User: The target is the superoxide reductase-like domain of desulfoferrodoxin from Eubacteriales: MKRVKFYVCPDCGNILTATGGGELHCCGRKLEPLEARPADEDHAMTVQEIEEDWYITFPHPMRKEHFIRFAAYAATDRVLLVRLYPEQGSELRIPQLRGGGKLYLCCSRDGLFEIKL

The starting minibinder is: GIVVRFDDNGDEFEANIVPPRPPSERVPEDFEFTISADSDPTVDVSNDGDRITVTVTADGETRRRVFEVDRAALQ

Predicted starting complex, target first:
């Protein structure tokens, strides 16, 4: 699978992922891919193995004004994306995929962050 | 989410659209088509609160799908 790109529409909140060389537009504007940065203290991710899943927690708030928009788990052959919503718990559980991968959090204020799994 | 696939002579493009509110029906993968030219696709998404419209343009060809939003699914 080619490298995945992540997009968020600032007008309607659509989340898009793409691989390959296409252009994405939403709400009348061309979207640019988010640039992932290594996770910092405010966007840290704690990953625990539970059975056949990853259990992920993070210290970041989940308030209406400042929350994690989505988590994504990009492995060799697919991307799992989980949209998150304000006022839910700062946690998620996703199945493990073959080949390791990267885990991403997208903050509503500070953009996209990544760690290697 | 709504998946759009495009295969241009071995150069694959795939997009997954995950709206704030899901569509009312399971989204098929029927936007996939093959073009033998070198053009990259353009995917345009609009969301008017009630409907999601996905338009894919590649090499002069356009396909459009409209998906109704399930207002009850999140409420």
């Amino acid at each position: 699978m080619k490298r995945v790109k992540f997009y968020v529409c600032p007008d309607c909140g659509n989340i898009l992922t793409a691989t390959g060389g296409g252009e994405l537009h939403c709400c009348g504007r061309k979207l640019e891919p988010l640039e992932a940065r290594p996770a910092d203290e405010d966007h840290a991710m704690t990953v625990q193995e539970i059975e056949e899943d990853w259990y992920i927690t993070f210290p970041h708030p989940m308030r209406k004004e400042h929350f994690i928009r989505f988590a994504a788990y990009a492995a060799t052959d697919r991307v799992l994306l989980v949209r998150l919503y304000p006022e839910q718990g700062s946690e998620l559980r996703i199945p493990q995929l073959r080949g390791g991968g990267k885990l991403y959090l997208c903050c509503s204020r500070d953009g996209l962050f990544e760690i290697k799994l | 989410g709504i998946v759009v696939r495009f295969d241009d002579n071995g150069d694959e493009f795939e997009a997954n659209i995950v709206p704030p509110r899901p569509p009312s029906e399971r989204v098929p993968e029927d936007f996939e088509f093959t073009i033998s030219a070198d053009s990259d696709p353009t995917v345009d998404v609009s969301n008017d609160g009630d409907r999601i419209t996905v338009t894919v343009t590649a090499d002069g060809e356009t396909r459009r799908r409209v998906f109704e939003v399930d207002r009850a699914a999140l409420q």

How does it sit?

Reply: Every structure and binding change here is a computer prediction, not a measurement. Binder strand 2 pairs through backbone hydrogen bonds with the target's I15, T17 and T19, while strand 4 pairs with the target's E23, H25 and C27. Binder F13 lies against the target's glycine loop, G20 to G22. Each round is compared with the reference, the best design so far.

User: Binder T34, in strand 3, has no steady target contact. Does T34E improve binding?

Reply: No, predicted binding is on a par. The glutamate makes no lasting contact either, so we keep the starting design.

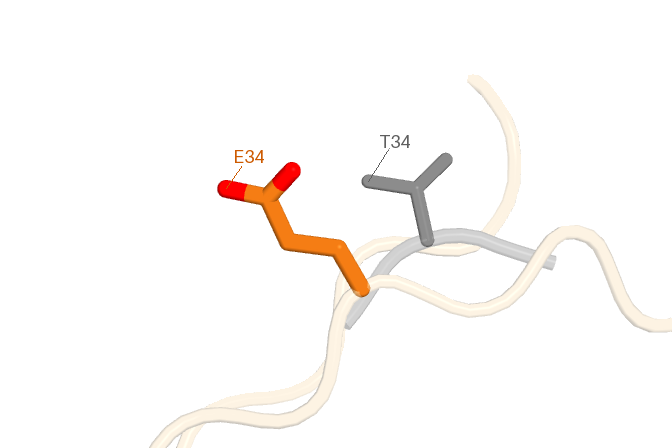
T34E, with no target residue near enough to draw; close-ups show old side chains in gray, new ones in orange and target residues in blue. In every panel, a dashed line is a polar contact in that particular model; only those that persist from model to model count as bonds in the text.

User: Suppose we swap in V18R, P20D and V45A. V18 packs on the target's I15, L81 and R83, P20 on its G13, N14 and R83, and V45 on its C26. An upgrade?

Reply: No, a large predicted downgrade, with no reliable placement of the binder. Arginine beside the target's R83 and lost nonpolar packing could both contribute.

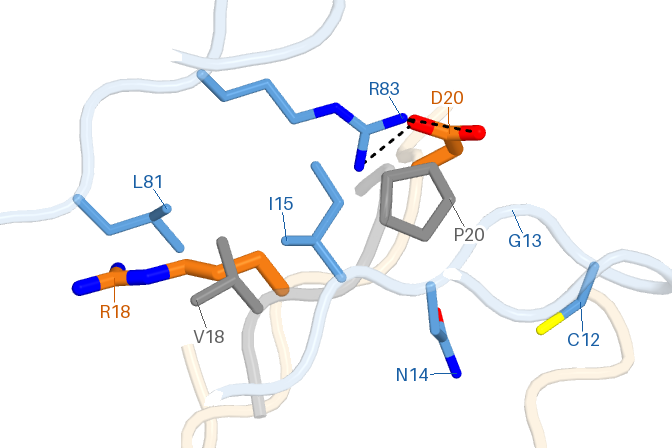
V18R and P20D near target N14, I15, L81 and R83.

User: Next are P20Q, D40E and T42V. Besides P20's contacts, D40 touches target G21 and T42 touches target H25. Is affinity lost?

Reply: No, predicted affinity rises, and this becomes the reference. Q20 packs on target R83, E40 still meets G21, and V42 covers both E23 and H25. Valine suits strands, which may help, but no mutation can be credited alone.

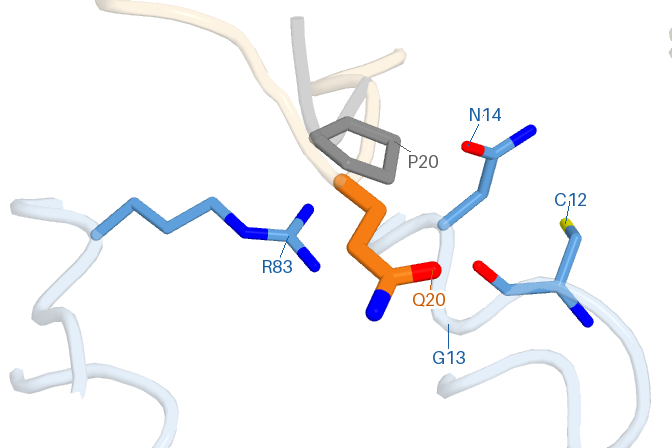
P20Q beside target C12, G13, N14 and R83.

User: Binder D8, in strand 1, has no stable target contact. Is D8R enhancing, neutral or detrimental?

Reply: Enhancing, by prediction, so R8 joins the reference. It makes no steady contact either, leaving the gain unexplained, though the charge reversal might matter.

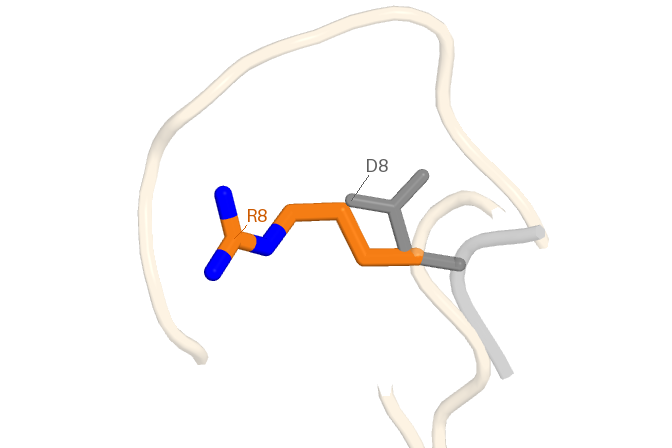
D8R, with no target residue in drawing range.

User: F13 covers the target's A18 and glycine loop, I17 its L16, and D44 its H25. Is binding better or worse after F13M, I17L and D44E?

Reply: Much worse, the model suggests. M13 touches only target G20 and G21, L17 adds N14, and E44 stays on H25. Binder V18 stops packing on target I15. Losing a flat ring against the glycines is one possible cause.

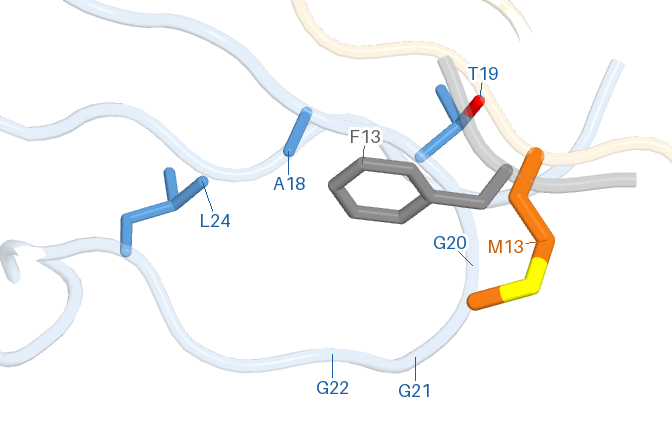
F13M beside target A18 to G22 and L24.

User: V18 packs on target I15, L81 and R83. Does V18T alone improve on the reference?

Reply: No, computed binding is similar, and valine stays. Threonine packs only on target L81 but keeps the backbone bonds to I15 and R83. Its similar branched shape probably suffices.

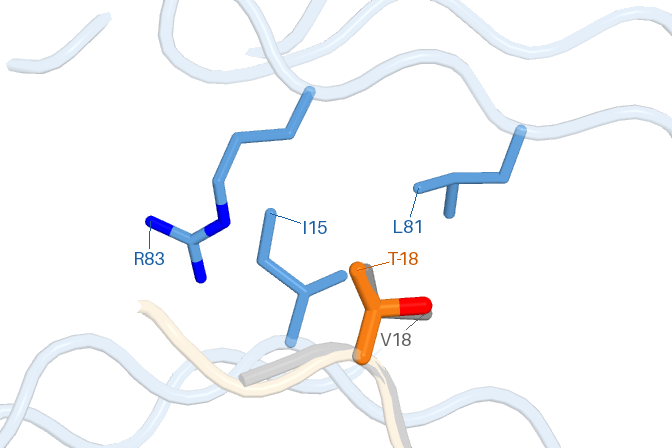
V18T with target I15, L81 and R83.

User: P19 grazes target N14 and R83, D44 rests on target H25, and Q75 on target Y85. Would P19A, D44E and Q75L be an upgrade?

Reply: No, a steep predicted downgrade, and the binder sits differently. A19 and L75 lack steady contacts, while E44 keeps target H25 and bonds to the G28 backbone. Removing proline may loosen the binder's loop, though D44E has now featured in both rounds that changed it and lost heavily.

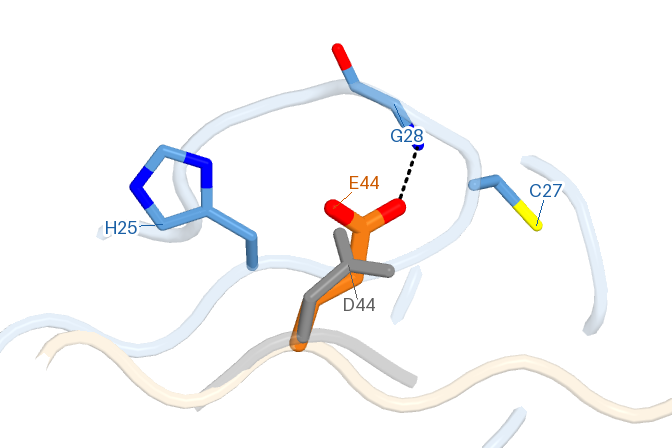
D44E near target H25, C27 and G28.

User: F13 and E40 touch the target's glycine loop, and E14 pairs with its T19. Do F13R, E14P and E40A cost affinity?

Reply: Yes, predicted affinity falls sharply. The pose changes, and none of the new residues holds a contact. Proline lacks a backbone amide hydrogen, so it plausibly disrupts strand pairing.

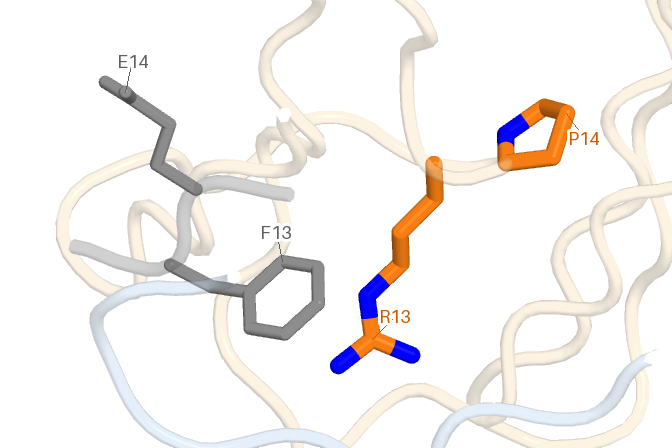
F13R and E14P, with the earlier binder overlaid on the variant's pose and no target residue close enough to draw.

User: E12 brushes target K2, T19 and G20, while E40 packs on target G21. How would you classify E12W with E40L?

Reply: Detrimental in the model. W12 packs on target T19 and its backbone bonds to K2, while L40 keeps G21. The contacts don't explain the decline, but losing negative charge near a lysine-bearing, basic stretch of the target might.

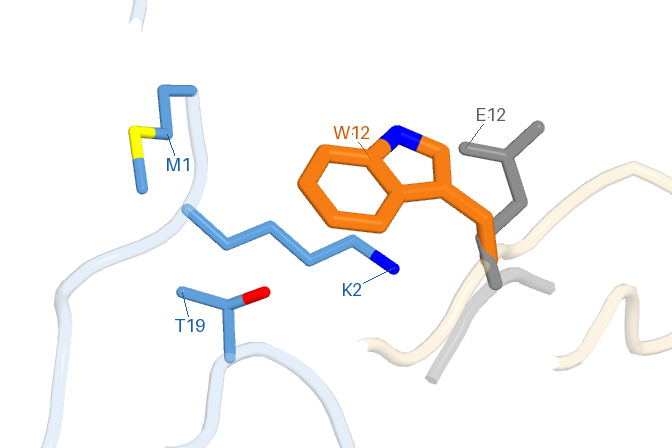
E12W beside target M1, K2 and T19.

User: I17 packs against the target's L16. Better or worse after I17K?

Reply: Far worse, as predicted. Lysine finds no steady contact and the binder shifts pose. This single mutation suggests that target L16 needs a nonpolar partner.

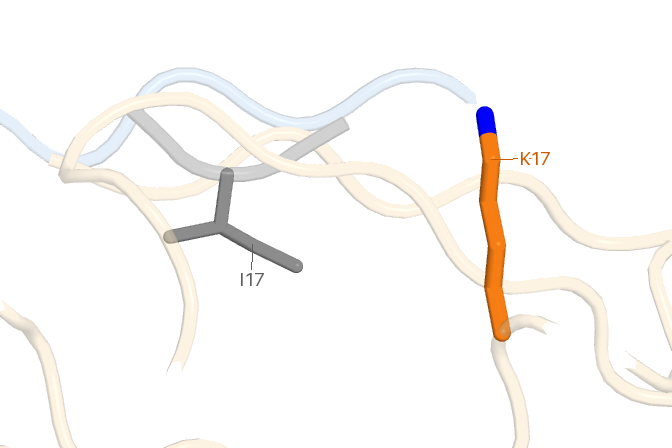
I17K, with the earlier binder superimposed on the variant's pose and no target residue near enough to show.

User: A15 lightly touches target T17, A18 and L24. Q20 packs on target R83, and its backbone bonds to Y85. Do A15V and Q20L improve binding?

Reply: Yes, predicted binding improves, and both enter the reference. V15 packs on target L24, and L20 on R83 and Y85, so added nonpolar contact is a likely reason. Binder R8 and E40 now bond to the backbones of target G20 and G22, respectively, while F13 retains only G20.

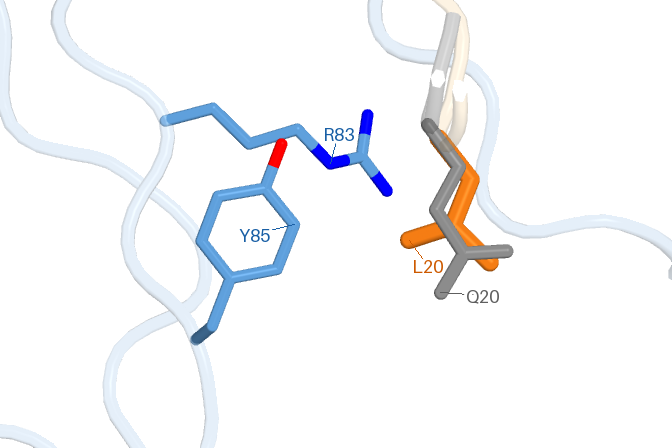
Q20L with target R83 and Y85.

User: Suppose we make R8T, F13W and E14L. R8 bonds to target G20, F13 packs there too, and E14 pairs with target T19. An upgrade?

Reply: No, a major computed downgrade. W13 spans the target's glycine loop and L14 keeps the pairing, but T8 loses its contact and binder P41 leaves target G22. Wider coverage apparently doesn't compensate for the other changes.

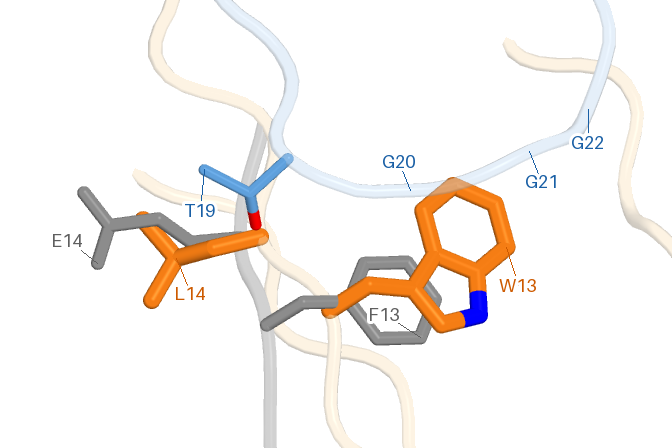
F13W and E14L beside target T19, G20, G21 and G22.

User: L20 rests on target R83 and Y85. Does L20P lose affinity?

Reply: No, modelled affinity is preserved, and leucine stays. Proline packs on target G13, N14 and R83 and keeps the backbone bond to Y85. Either nonpolar residue seems to serve.

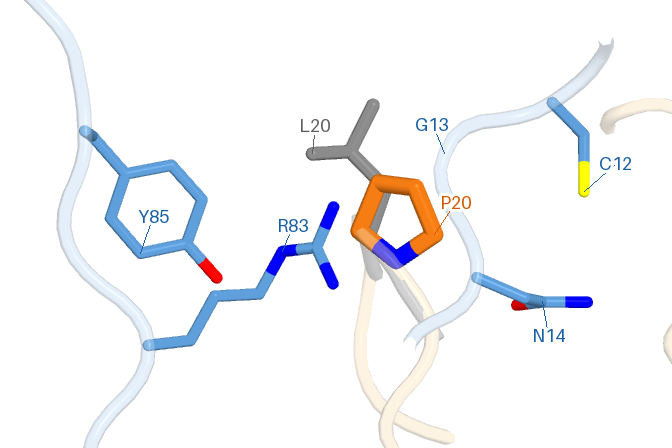
L20P near target G13, N14, R83 and Y85.

User: R8 bonds to target G20, L20 packs on target R83 and Y85, and V43 on target L24. How do R8N, L20Q and V43A classify?

Reply: Strongly detrimental, by prediction. N8 has no steady contact, Q20 packs only on target R83, and A43 keeps its strand pairing but leaves L24. Each removes an interaction, so the losses may add up.

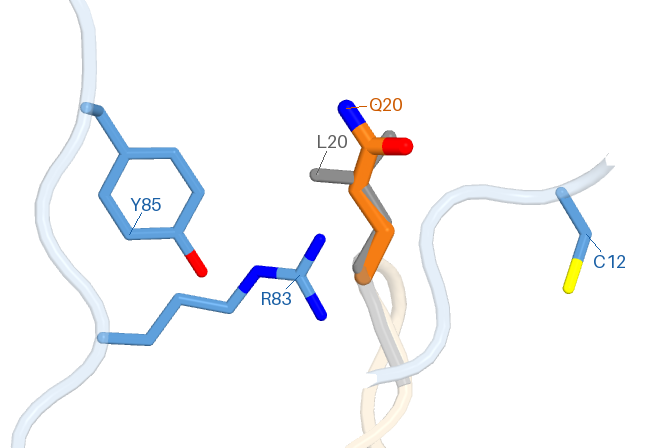
L20Q with target C12, R83 and Y85.

User: What about R8T, N16L and V45I? R8 bonds to target G20, N16 pairs with target T17, and V45 packs on target C26. Better or worse?

Reply: Predicted to be much worse. The backbone pairing survives and I45 adds target L16, but the bond from position 8 disappears. Arginine's removal recurs in heavy losses, although crowding by isoleucine could also contribute.

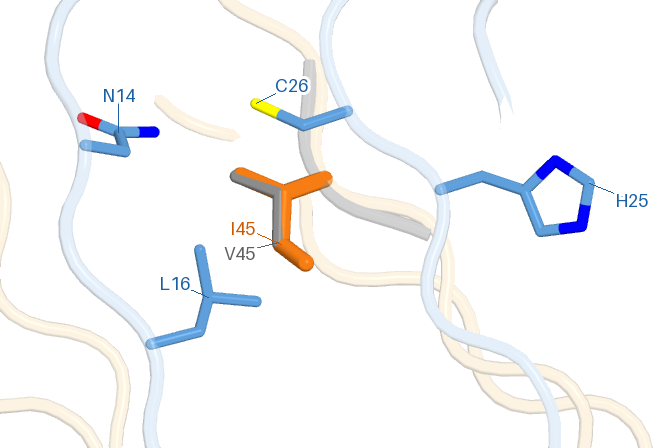
V45I among target N14, L16, H25 and C26.

User: P19 skims target N14 and R83, and E40 bonds to the backbone of target G22. Do P19Q and E40S improve binding?

Reply: No, predicted binding declines greatly. Q19 packs on target R83, but binder V18 loses its bond there and L20 its packing. S40 only grazes target G22, and binder R8 releases G20. Serine may be too short, and glutamine may unsettle the loop.

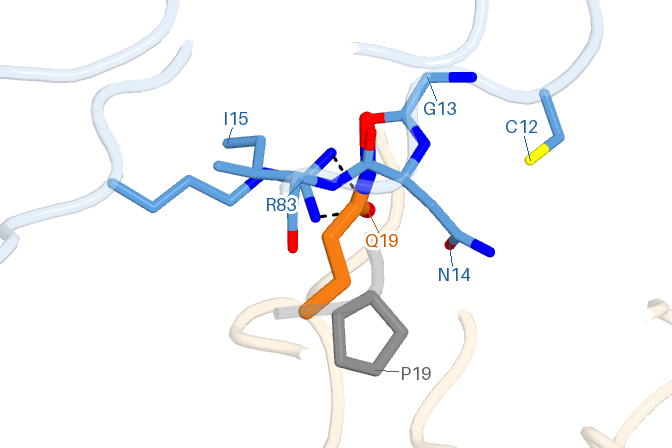
P19Q beside target N14, I15 and R83.

User: L20 packs on target R83 and Y85, while binder loop residue R26 has no steady target contact. Would L20P with R26D be an upgrade?

Reply: No, a large expected downgrade. P20 sits as it did before, D26 makes no lasting contact, and R8 loses target G20. Since L20P alone is neutral, R26D is the likelier cause, perhaps through charge or the binder's own fold.

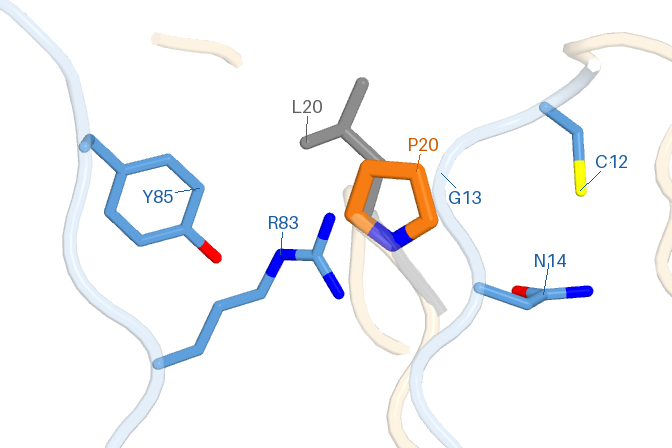
L20P alongside target G13, N14, R83 and Y85.

User: Which design comes out best?

Reply: The one carrying D8R, A15V, P20L, D40E and T42V, with a confidently modelled interface and far better predicted binding than the start: GIVVRFDRNGDEFEVNIVPLRPPSERVPEDFEFTISADSEPVVDVSNDGDRITVTVTADGETRRRVFEVDRAALQ

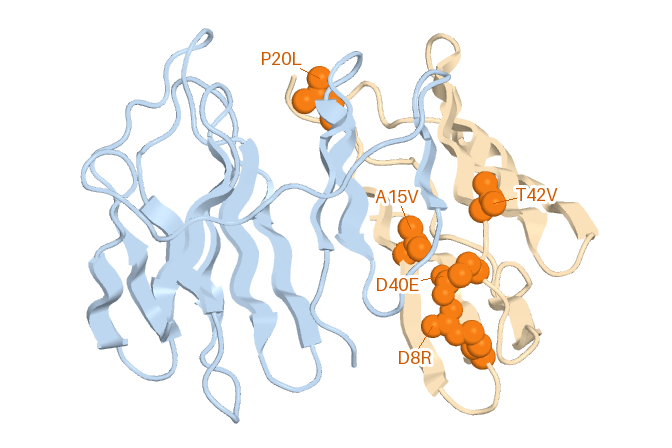
The final complex, with the target pale blue, the binder pale orange and side chains that differ from the start as orange spheres.

User: So what does this target want?

Reply: The predictions favor backbone pairing on both sides: binder positions 14, 16 and 18 along target T19, T17 and I15, and positions 41, 43 and 45 along target E23 to C27. Nonpolar side chains support it, with I17 on target L16, V15 and V43 on target L24, and V45 on target C26. Position 18 accepts valine or threonine, and position 20 leucine or proline.

At the target's glycine loop, the favored binder residues are R8, F13 and E40. Arginine beats aspartate at position 8 on its own, whereas the evidence for the other two comes from combined mutations.

The clearest thing to avoid is lysine at binder position 17. Proline within strand 2, replacing P19, D44E and R26D also accompany large predicted losses, though none is tested alone. Extra contacts by themselves don't guarantee better predicted binding.